# Nanobody designs against a Micrococcales nucleotidyltransferase family protein

Target sequence: MTGISYDPERLREIGERYGVARLDVFGSASRGDGHSESDIDLLYEFKPGTRLGFAFFALEDELTELFGRPVDLVARDSVNEYIRPQVVLDARPLYAA

Starting nanobody, numbered sequentially along the chain: QVQLVESGGGLVQAGDSLRLSCAASGRTSSIKYAAWFRQAPGKEREFVAAISRSGRSAYYADSVRGRFTISKDNAKNTVNLRMNSLKSEDTAIYYCAAATEDRSDLDDWNEGYDYWGQGTQVTVSS

Folding the sequences together gives this model.
């Protein structure tokens, strides 16, 4: 991952615990031009049947701790029409179940 | 003690956009999470969207994902809902809600809110 340091085994454990199907990095972090203090923008997708409720925010906290930077969780299919094509083009795989 | 007041509702046509705002006052620093709900006549209140304290992460009900955007303005203590591509099915009273406690032990969005606004009516005509 360009400019992002993390423990891959911890990411796998988090993804399994929260029922995550996929995480992709987008925005400045996906292009390799982010600084160490930049937010990490992640597109998320959950496994069918996953119900988190408020645990969704605990997922954000654990990922922030894992990467040592603030994490923004954005649903892949809730990106607005204006930025959707650019988000898809810039996104890079981080995690897949 | 927190007070929530919604505004921005109205009568619009299908396909229109509308922006709702929820103004928070009182001990607003105690708010950890904010959400929008809606209730159509004769139906149960349903979750629409939730946003983290920081405003960086948001979750949406399937019925509105891709059309609605929740956002926060912490300087103004407001939580906003921009609703695009409105449909007649979006007709409802929209409520703002806030939680002041960590509720990560709850596995749905429908419980755990300490404060509710009075609601603002959105009516979408065909």

Nothing here has been measured: all structures and effects on binding are a model's predictions.

## CDR2 beside the target's Leu73

The first design changes the binder's Ala58→Leu, at a CDR2 position whose backbone hydrogen-bonds to the target's Tyr44. It comes out behind the starting nanobody in the prediction. Leu58 keeps that bond and adds one to the backbone of target Leu73, but its neighbours Ser57 and Tyr59 lose their packing against Leu73 and Tyr44, respectively. The branched side chain may be shifting the loop.

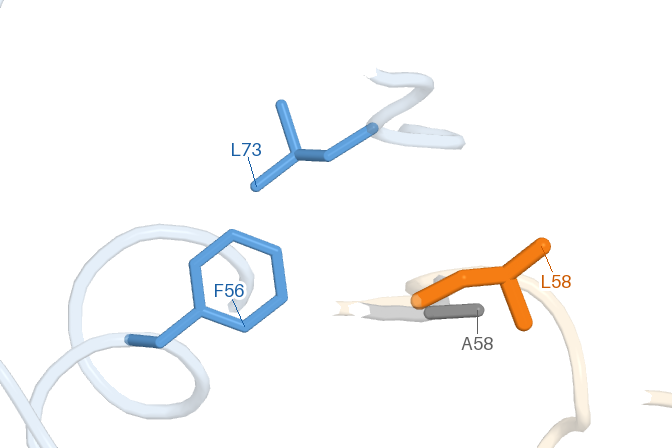
Ala58→Leu near target Phe56 and Leu73, with the old side chain in gray, the new one in orange and target residues in blue. The close-ups each come from a single predicted structure, whose polar contacts are dashed; the discussion ignores those that don't recur across predictions.

Again from the starting nanobody, Ala58→Met replaces the same Tyr44-bonded residue. Predicted binding is about level, and alanine stays. Met58 only grazes the target's Tyr44, Phe56 and Leu73, so its flexible chain seems to fit without adding anything useful.

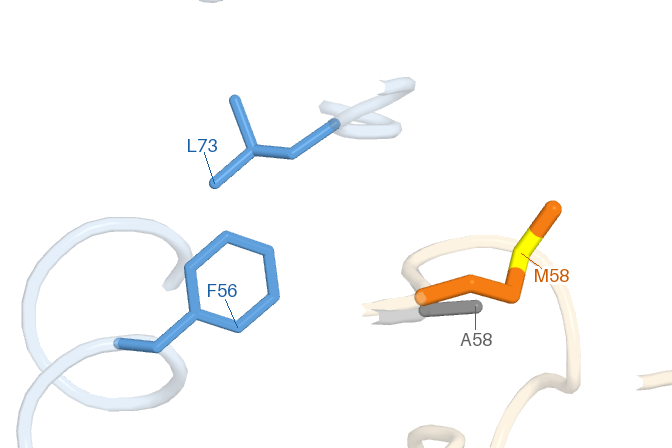
Ala58→Met near target Phe56 and Leu73.

Next door, Ser57→Glu replaces a serine that rests against the target's Phe56, Glu60 and Leu73 and hydrogen-bonds to Glu60 and the Leu73 backbone. The result is a large predicted loss. The model cannot place this design reliably. A longer, negatively charged side chain beside Glu60 probably suffers both crowding and repulsion.

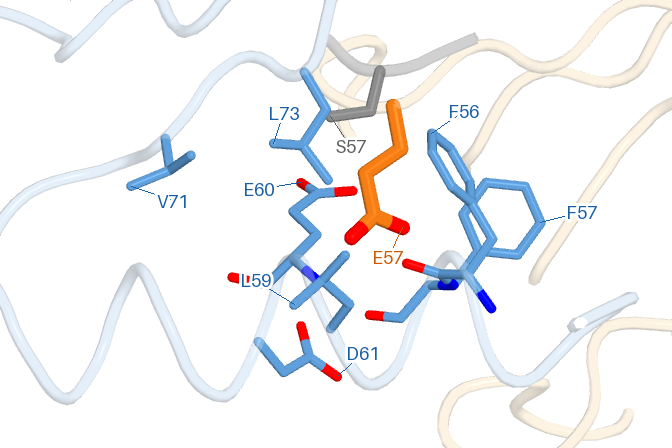
Ser57→Glu overlaid on the earlier pose, with target Phe56, Glu60 and Leu73 among the residues drawn.

## Around the target's Phe54 and Phe57

In CDR3, Tyr113→Met changes a residue that lies against the target's Phe54. The predicted effect is positive, and this becomes the best design so far, so later designs carry Met113. The methionine still contacts Phe54. In CDR2, Ala58 gains a backbone hydrogen bond with target Leu73, and Tyr59 now meets target Leu52 and bonds to its backbone. Leu106 and Trp109 give up packing against target Phe54 and Phe56, respectively. A more pliable hydrophobic side chain may let the whole nanobody settle differently.

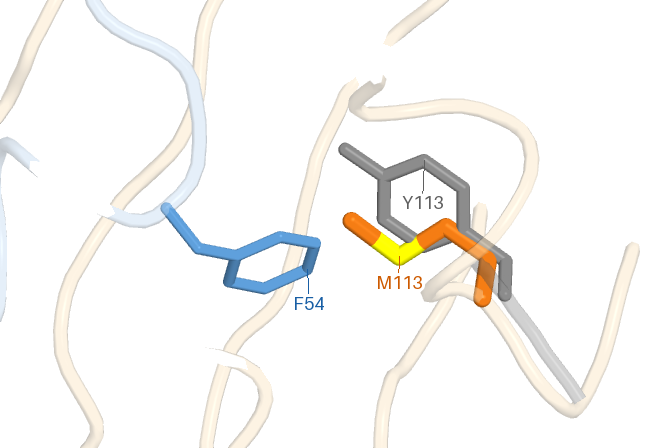
Tyr113→Met beside target Phe54.

Leu106→Tyr alters a CDR3 residue that now only brushes the target's Gly53, Phe54 and Ala55. The prediction shows no real difference, and the change is not kept. Tyr106 makes only glancing contact with Phe54, which suggests that neither side chain contributes much.

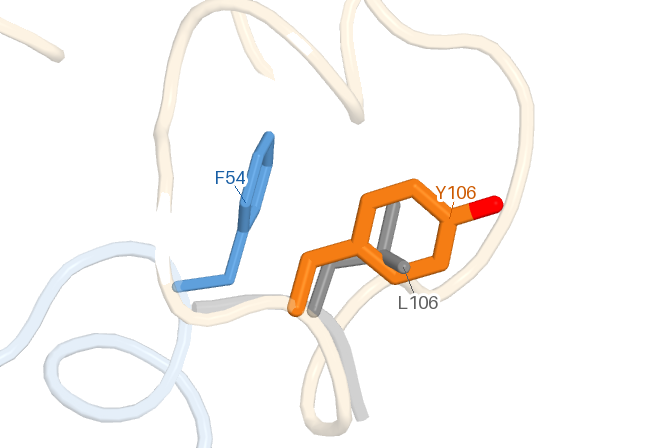
Leu106→Tyr near target Phe54.

In CDR2, Ile51→Pro replaces a residue at the fringe of the target's Phe57. This design is predicted to bind far more weakly. Pro51 remains at that fringe, while Ser52 gains a hydrogen bond to target Glu60 and Arg53 a salt bridge to target Asp61. However, Ala50 comes off Phe57 and Ala58 loses its backbone bond with Leu73. Proline, rigid and lacking a backbone NH, probably distorts CDR2 more than the new polar contacts can offset.

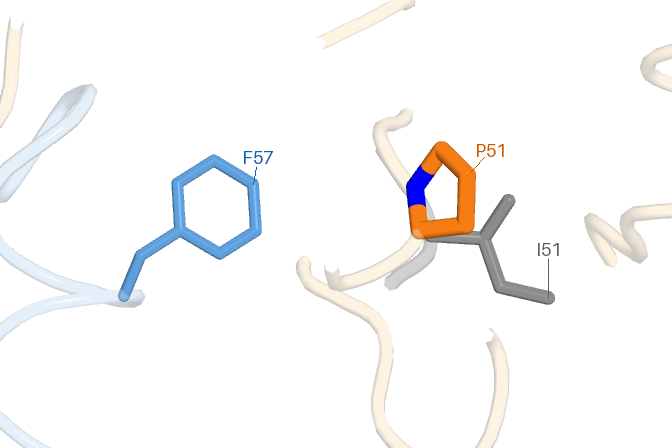
Ile51→Pro near target Phe57.

The next design pairs Arg103→Ser with Gly112→Leu in CDR3, where the arginine leans on the target's Phe54 and the glycine hardly reaches it. Together they give a large predicted loss. Leu112 contacts Phe54, but Ser103 has no lasting contact, and Trp109 loses both its packing against target Phe57 and its hydrogen bond to the backbone of target Leu52. Either change could be unsettling the loop.

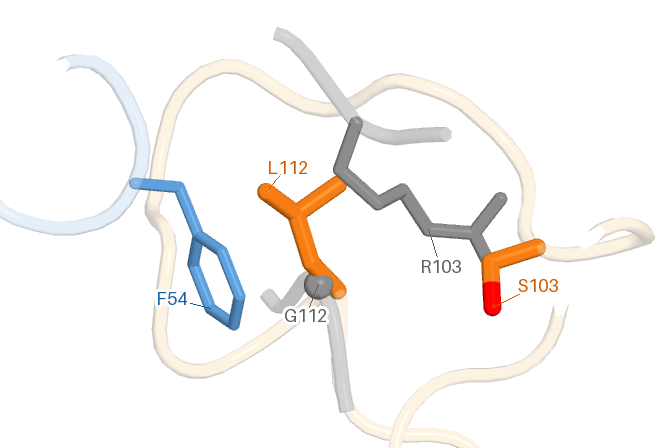
Arg103→Ser and Gly112→Leu near target Phe54, with the earlier binder overlaid on the new pose.

Ser52→Val changes a CDR2 residue that sits against the target's Phe57. It comes out far behind the best design so far in the prediction. Valine touches the same ring, so the contacts do not explain the drop; the site may need a small or polar side chain.

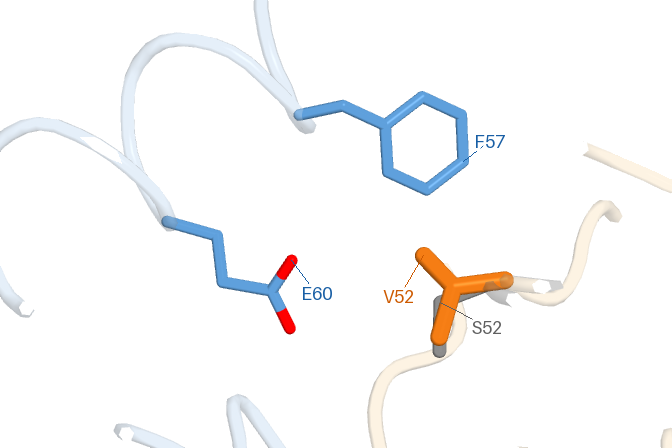
Ser52→Val beside target Phe57 and Glu60.

Ala50→Met lengthens another CDR2 residue in contact with the target's Phe57. The predicted effect is strongly negative. No dependable binding position emerges, perhaps because the ring leaves room for little more than a methyl group.

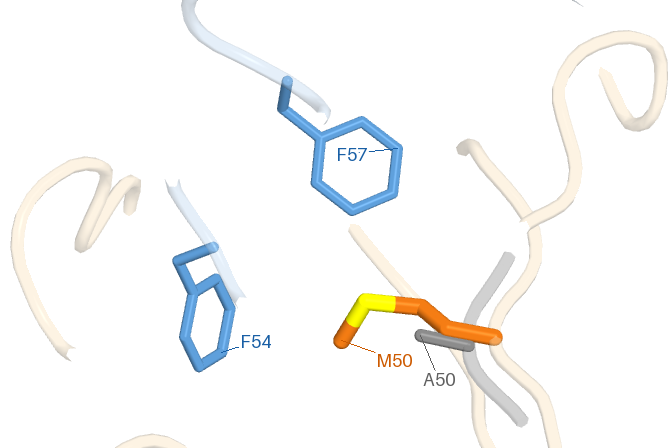
Ala50→Met near target Phe54 and Phe57.

## Where CDR2 and CDR3 flank the target's helix

One design combines Ala58→Val with Ser104→Arg. The binder's Ala58 bonds through its backbone to target Tyr44 and Leu73, while Ser104, in CDR3, skims Phe54, Ala55 and Ala58 of the target's helix. The pair brings a large predicted loss. The model finds no convincing placement, and either the branched valine or the long arginine could be in the way.

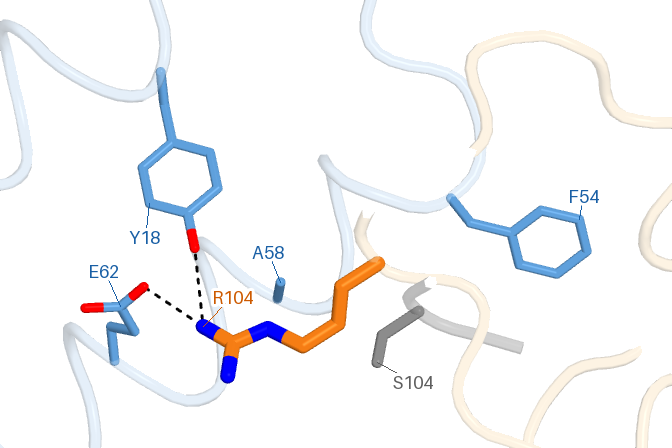
Ser104→Arg near target Tyr18, Phe54, Ala58 and Glu62.

Ser57→Lys replaces the serine that bonds to the target's Glu60 and Leu73 backbone and nestles against Phe56 and Leu73. The design is predicted to bind much more weakly. Its position on the target is uncertain, although lysine's charge complements Glu60. Since glutamate also fares poorly, size and the missing hydroxyl probably matter more than charge.

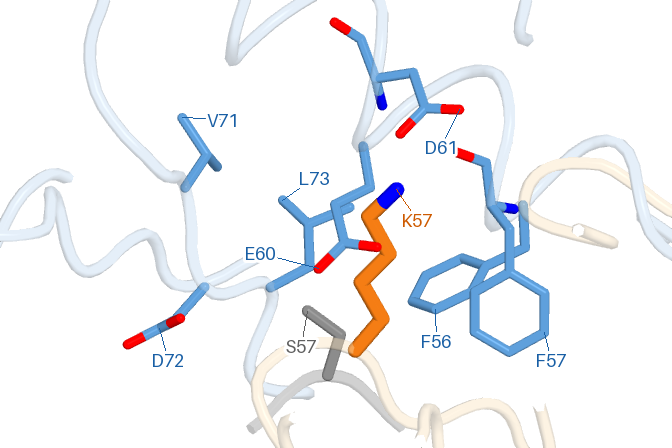
Ser57→Lys overlaid on the earlier pose, near target Phe56, Glu60 and Leu73.

Ala58→Leu returns, now alongside Met113, with the alanine's backbone bonded to both target Tyr44 and Leu73. This time the predicted loss is large. The model cannot settle on a complex. Branched bulk may be harder to accommodate where the two backbones already lie close together.

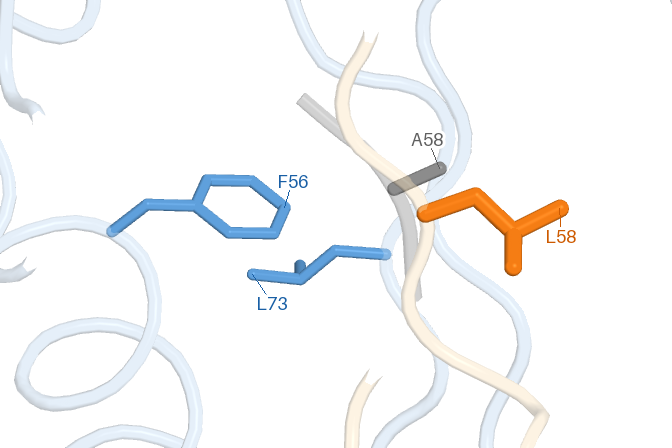
Ala58→Leu in the Met113 design, near target Phe56 and Leu73.

In CDR3, Ala99→Lys changes a small residue touching the target's Phe54. It comes out behind in the prediction. Lys99 still reaches the ring, but the binder's Tyr33 and Arg103 no longer do, and Trp109 loses its bond to the target's Leu52 backbone. The long, charged side chain appears to displace its neighbours.

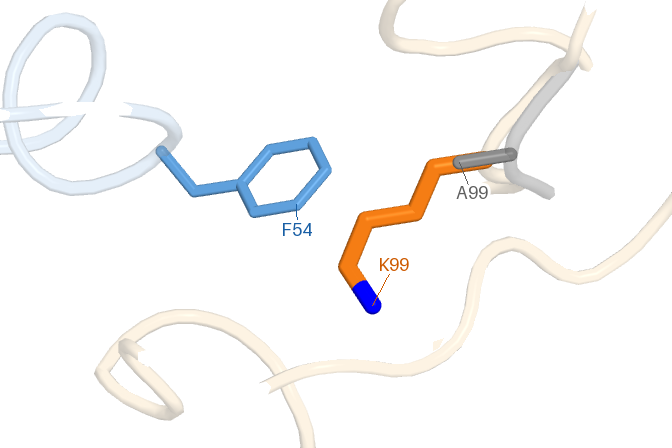
Ala99→Lys beside target Phe54.

Ser57→Pro again removes the serine bonded to the target's Glu60 and Leu73. The effect on predicted binding is sharply negative. As with glutamate and lysine, no trustworthy placement is found. Proline is compact but cannot donate a hydrogen bond and restricts the backbone, which suggests that small size alone is not enough.

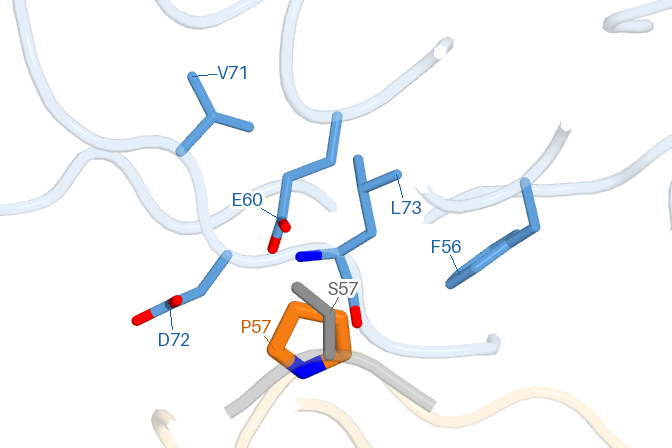
Ser57→Pro near target Phe56, Glu60 and Leu73.

## Along CDR1 and CDR2

Ala34→Ser in CDR1 and Ser54→Lys in CDR2 change two binder residues that make no consistent contact with the target. The pair gives a predicted gain, and both changes are carried forward in the best design so far. Neither new residue engages the target, though the binder's Ser104 now rests against target Ala58. The contacts offer little explanation, and the credit cannot be divided. Subtle loop reshaping, or added positive charge facing an acidic target, might contribute.

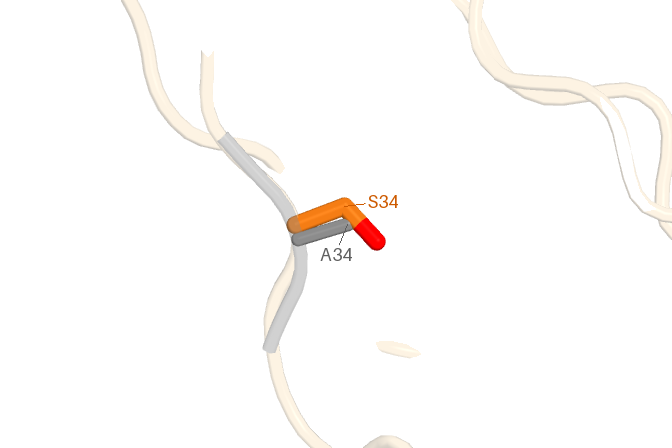
Ala34→Ser, with no target residue close enough to be drawn.

The next design has Tyr59→Met and Gly112→Val. Tyr59 spreads across the target's Tyr44, Phe46, Leu52 and Phe56 and hydrogen-bonds to the Leu52 backbone, whereas Gly112 is only at the edge of target Phe54. The design falls far behind in the prediction. Met59 retains only Phe56. Val112 contacts Phe54, but Leu106 and Trp109 lose their hydrogen bonds to the backbones of target Phe54 and Leu52, respectively. Both the missing ring and the added bulk in CDR3 are plausible causes.

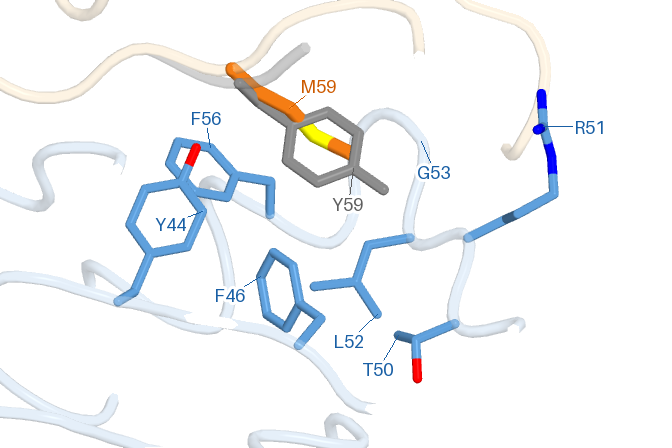
Tyr59→Met among target Tyr44, Phe46, Leu52 and Phe56.

Tyr59→Trp, made alone, puts a larger ring in place of the tyrosine on that hydrophobic patch. A large predicted loss follows. Trp59 keeps target Tyr44, Phe46 and Phe56 but loses both the packing and the hydrogen bond with Leu52. Trp109 also loses its Leu52 bond, and the binder's Tyr60 leaves target Ala75. The site seems to want tyrosine's particular shape and hydroxyl, beyond mere aromatic character.

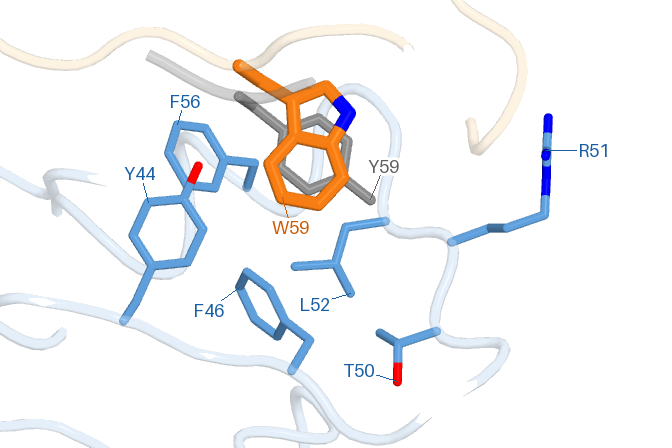
Tyr59→Trp among target Tyr44, Phe46, Leu52 and Phe56.

Tyr59→Gly removes the same ring, together with Asp108→Tyr at a CDR3 position that scarcely meets the target's Phe54. This design is predicted to bind far more weakly. Gly59 only grazes target Tyr44 and Phe56, and Tyr108 only grazes Leu52, Gly53 and Phe54. Leu106 gains packing against Phe54 and a backbone bond with target Ala55, but Trp109 again loses its Leu52 bond. The vacated patch is a likely cause, although the two changes cannot be separated.

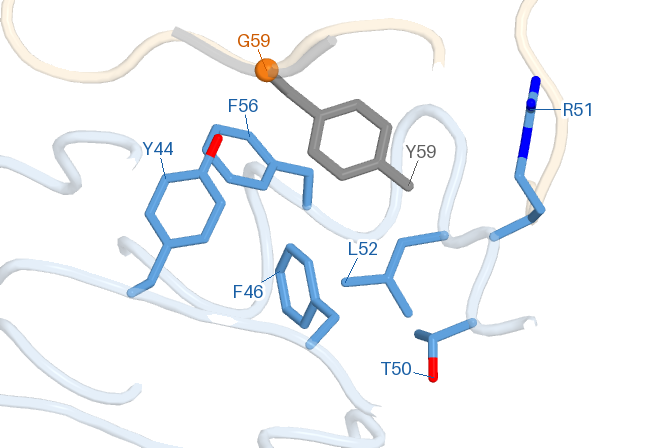
Tyr59→Gly near target Tyr44, Phe46, Leu52 and Phe56.

In CDR2, Gly55→Ser adds a side chain where the binder has no regular contact with the target. It comes out ahead in the prediction and is kept. Ser55 hydrogen-bonds to target Glu60, and the backbone of neighbouring Arg56 gains a bond to target Asp72, while Ser104 loses its packing against target Ala58. A short hydroxyl probably suits this acidic edge because it can bond without crowding the loop.

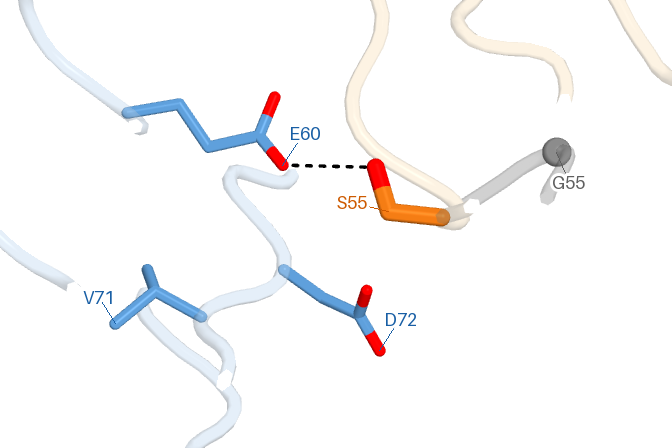
Gly55→Ser near target Glu60, Val71 and Asp72, with the earlier binder overlaid on the new pose.

## The interface as a whole

The best design overall carries Ala34→Ser, Ser54→Lys, Gly55→Ser and Tyr113→Met. It is predicted to bind far more tightly than the starting nanobody, and its interface is modelled with confidence.

Final sequence: QVQLVESGGGLVQAGDSLRLSCAASGRTSSIKYSAWFRQAPGKEREFVAAISRKSRSAYYADSVRGRFTISKDNAKNTVNLRMNSLKSEDTAIYYCAAATEDRSDLDDWNEGMDYWGQGTQVTVSS

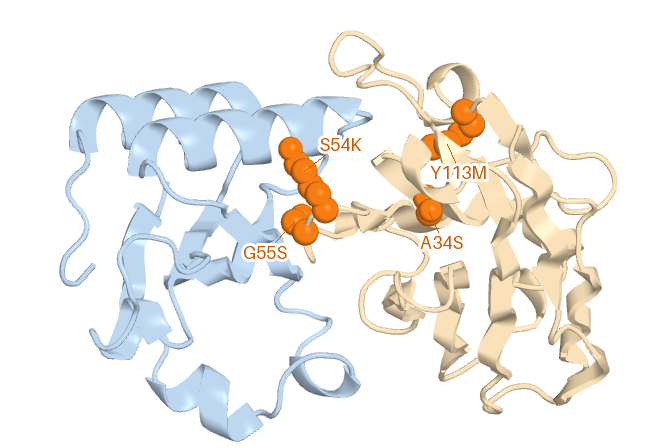
The final complex, with the target in pale blue, the binder in pale orange and the side chains that differ from the start as orange spheres.

The predictions favor a close, uncrowded fit around the target's Phe54 and Phe57. The binder's Tyr33 and Trp109 touch both rings, Ala99, Arg103 and Met113 surround Phe54, and Ala50 and Ser52 meet Phe57. Positions 50, 52 and 99 do best small, and methionine is preferred to tyrosine at 113. Both designs that enlarge Gly112 come out behind, though each carries a second change.

On the patch formed by target Phe46, Leu52 and Phe56, the predictions favor tyrosine at binder position 59. Both it and Trp109 bond to the Leu52 backbone, and every design that loses the Trp109 bond shows a predicted loss.

Near target Glu60, they favor short hydrogen-bond donors: serine at 55 and 57. Alanine at 58 suffices for the backbone bonds to target Tyr44 and Leu73. Around the rim, the binder's Arg56 forms salt bridges with target Asp41 and Asp72, and its Asp62 with target Arg51, though no design changes these residues.

The predictions argue against proline at 51 or 57, long charged side chains at 57 or 99, branched ones at 52 or 58, and methionine at 50. They also disfavor any added contact that comes at the cost of the hydrogen bonds to the target's Leu52 and Leu73 backbone.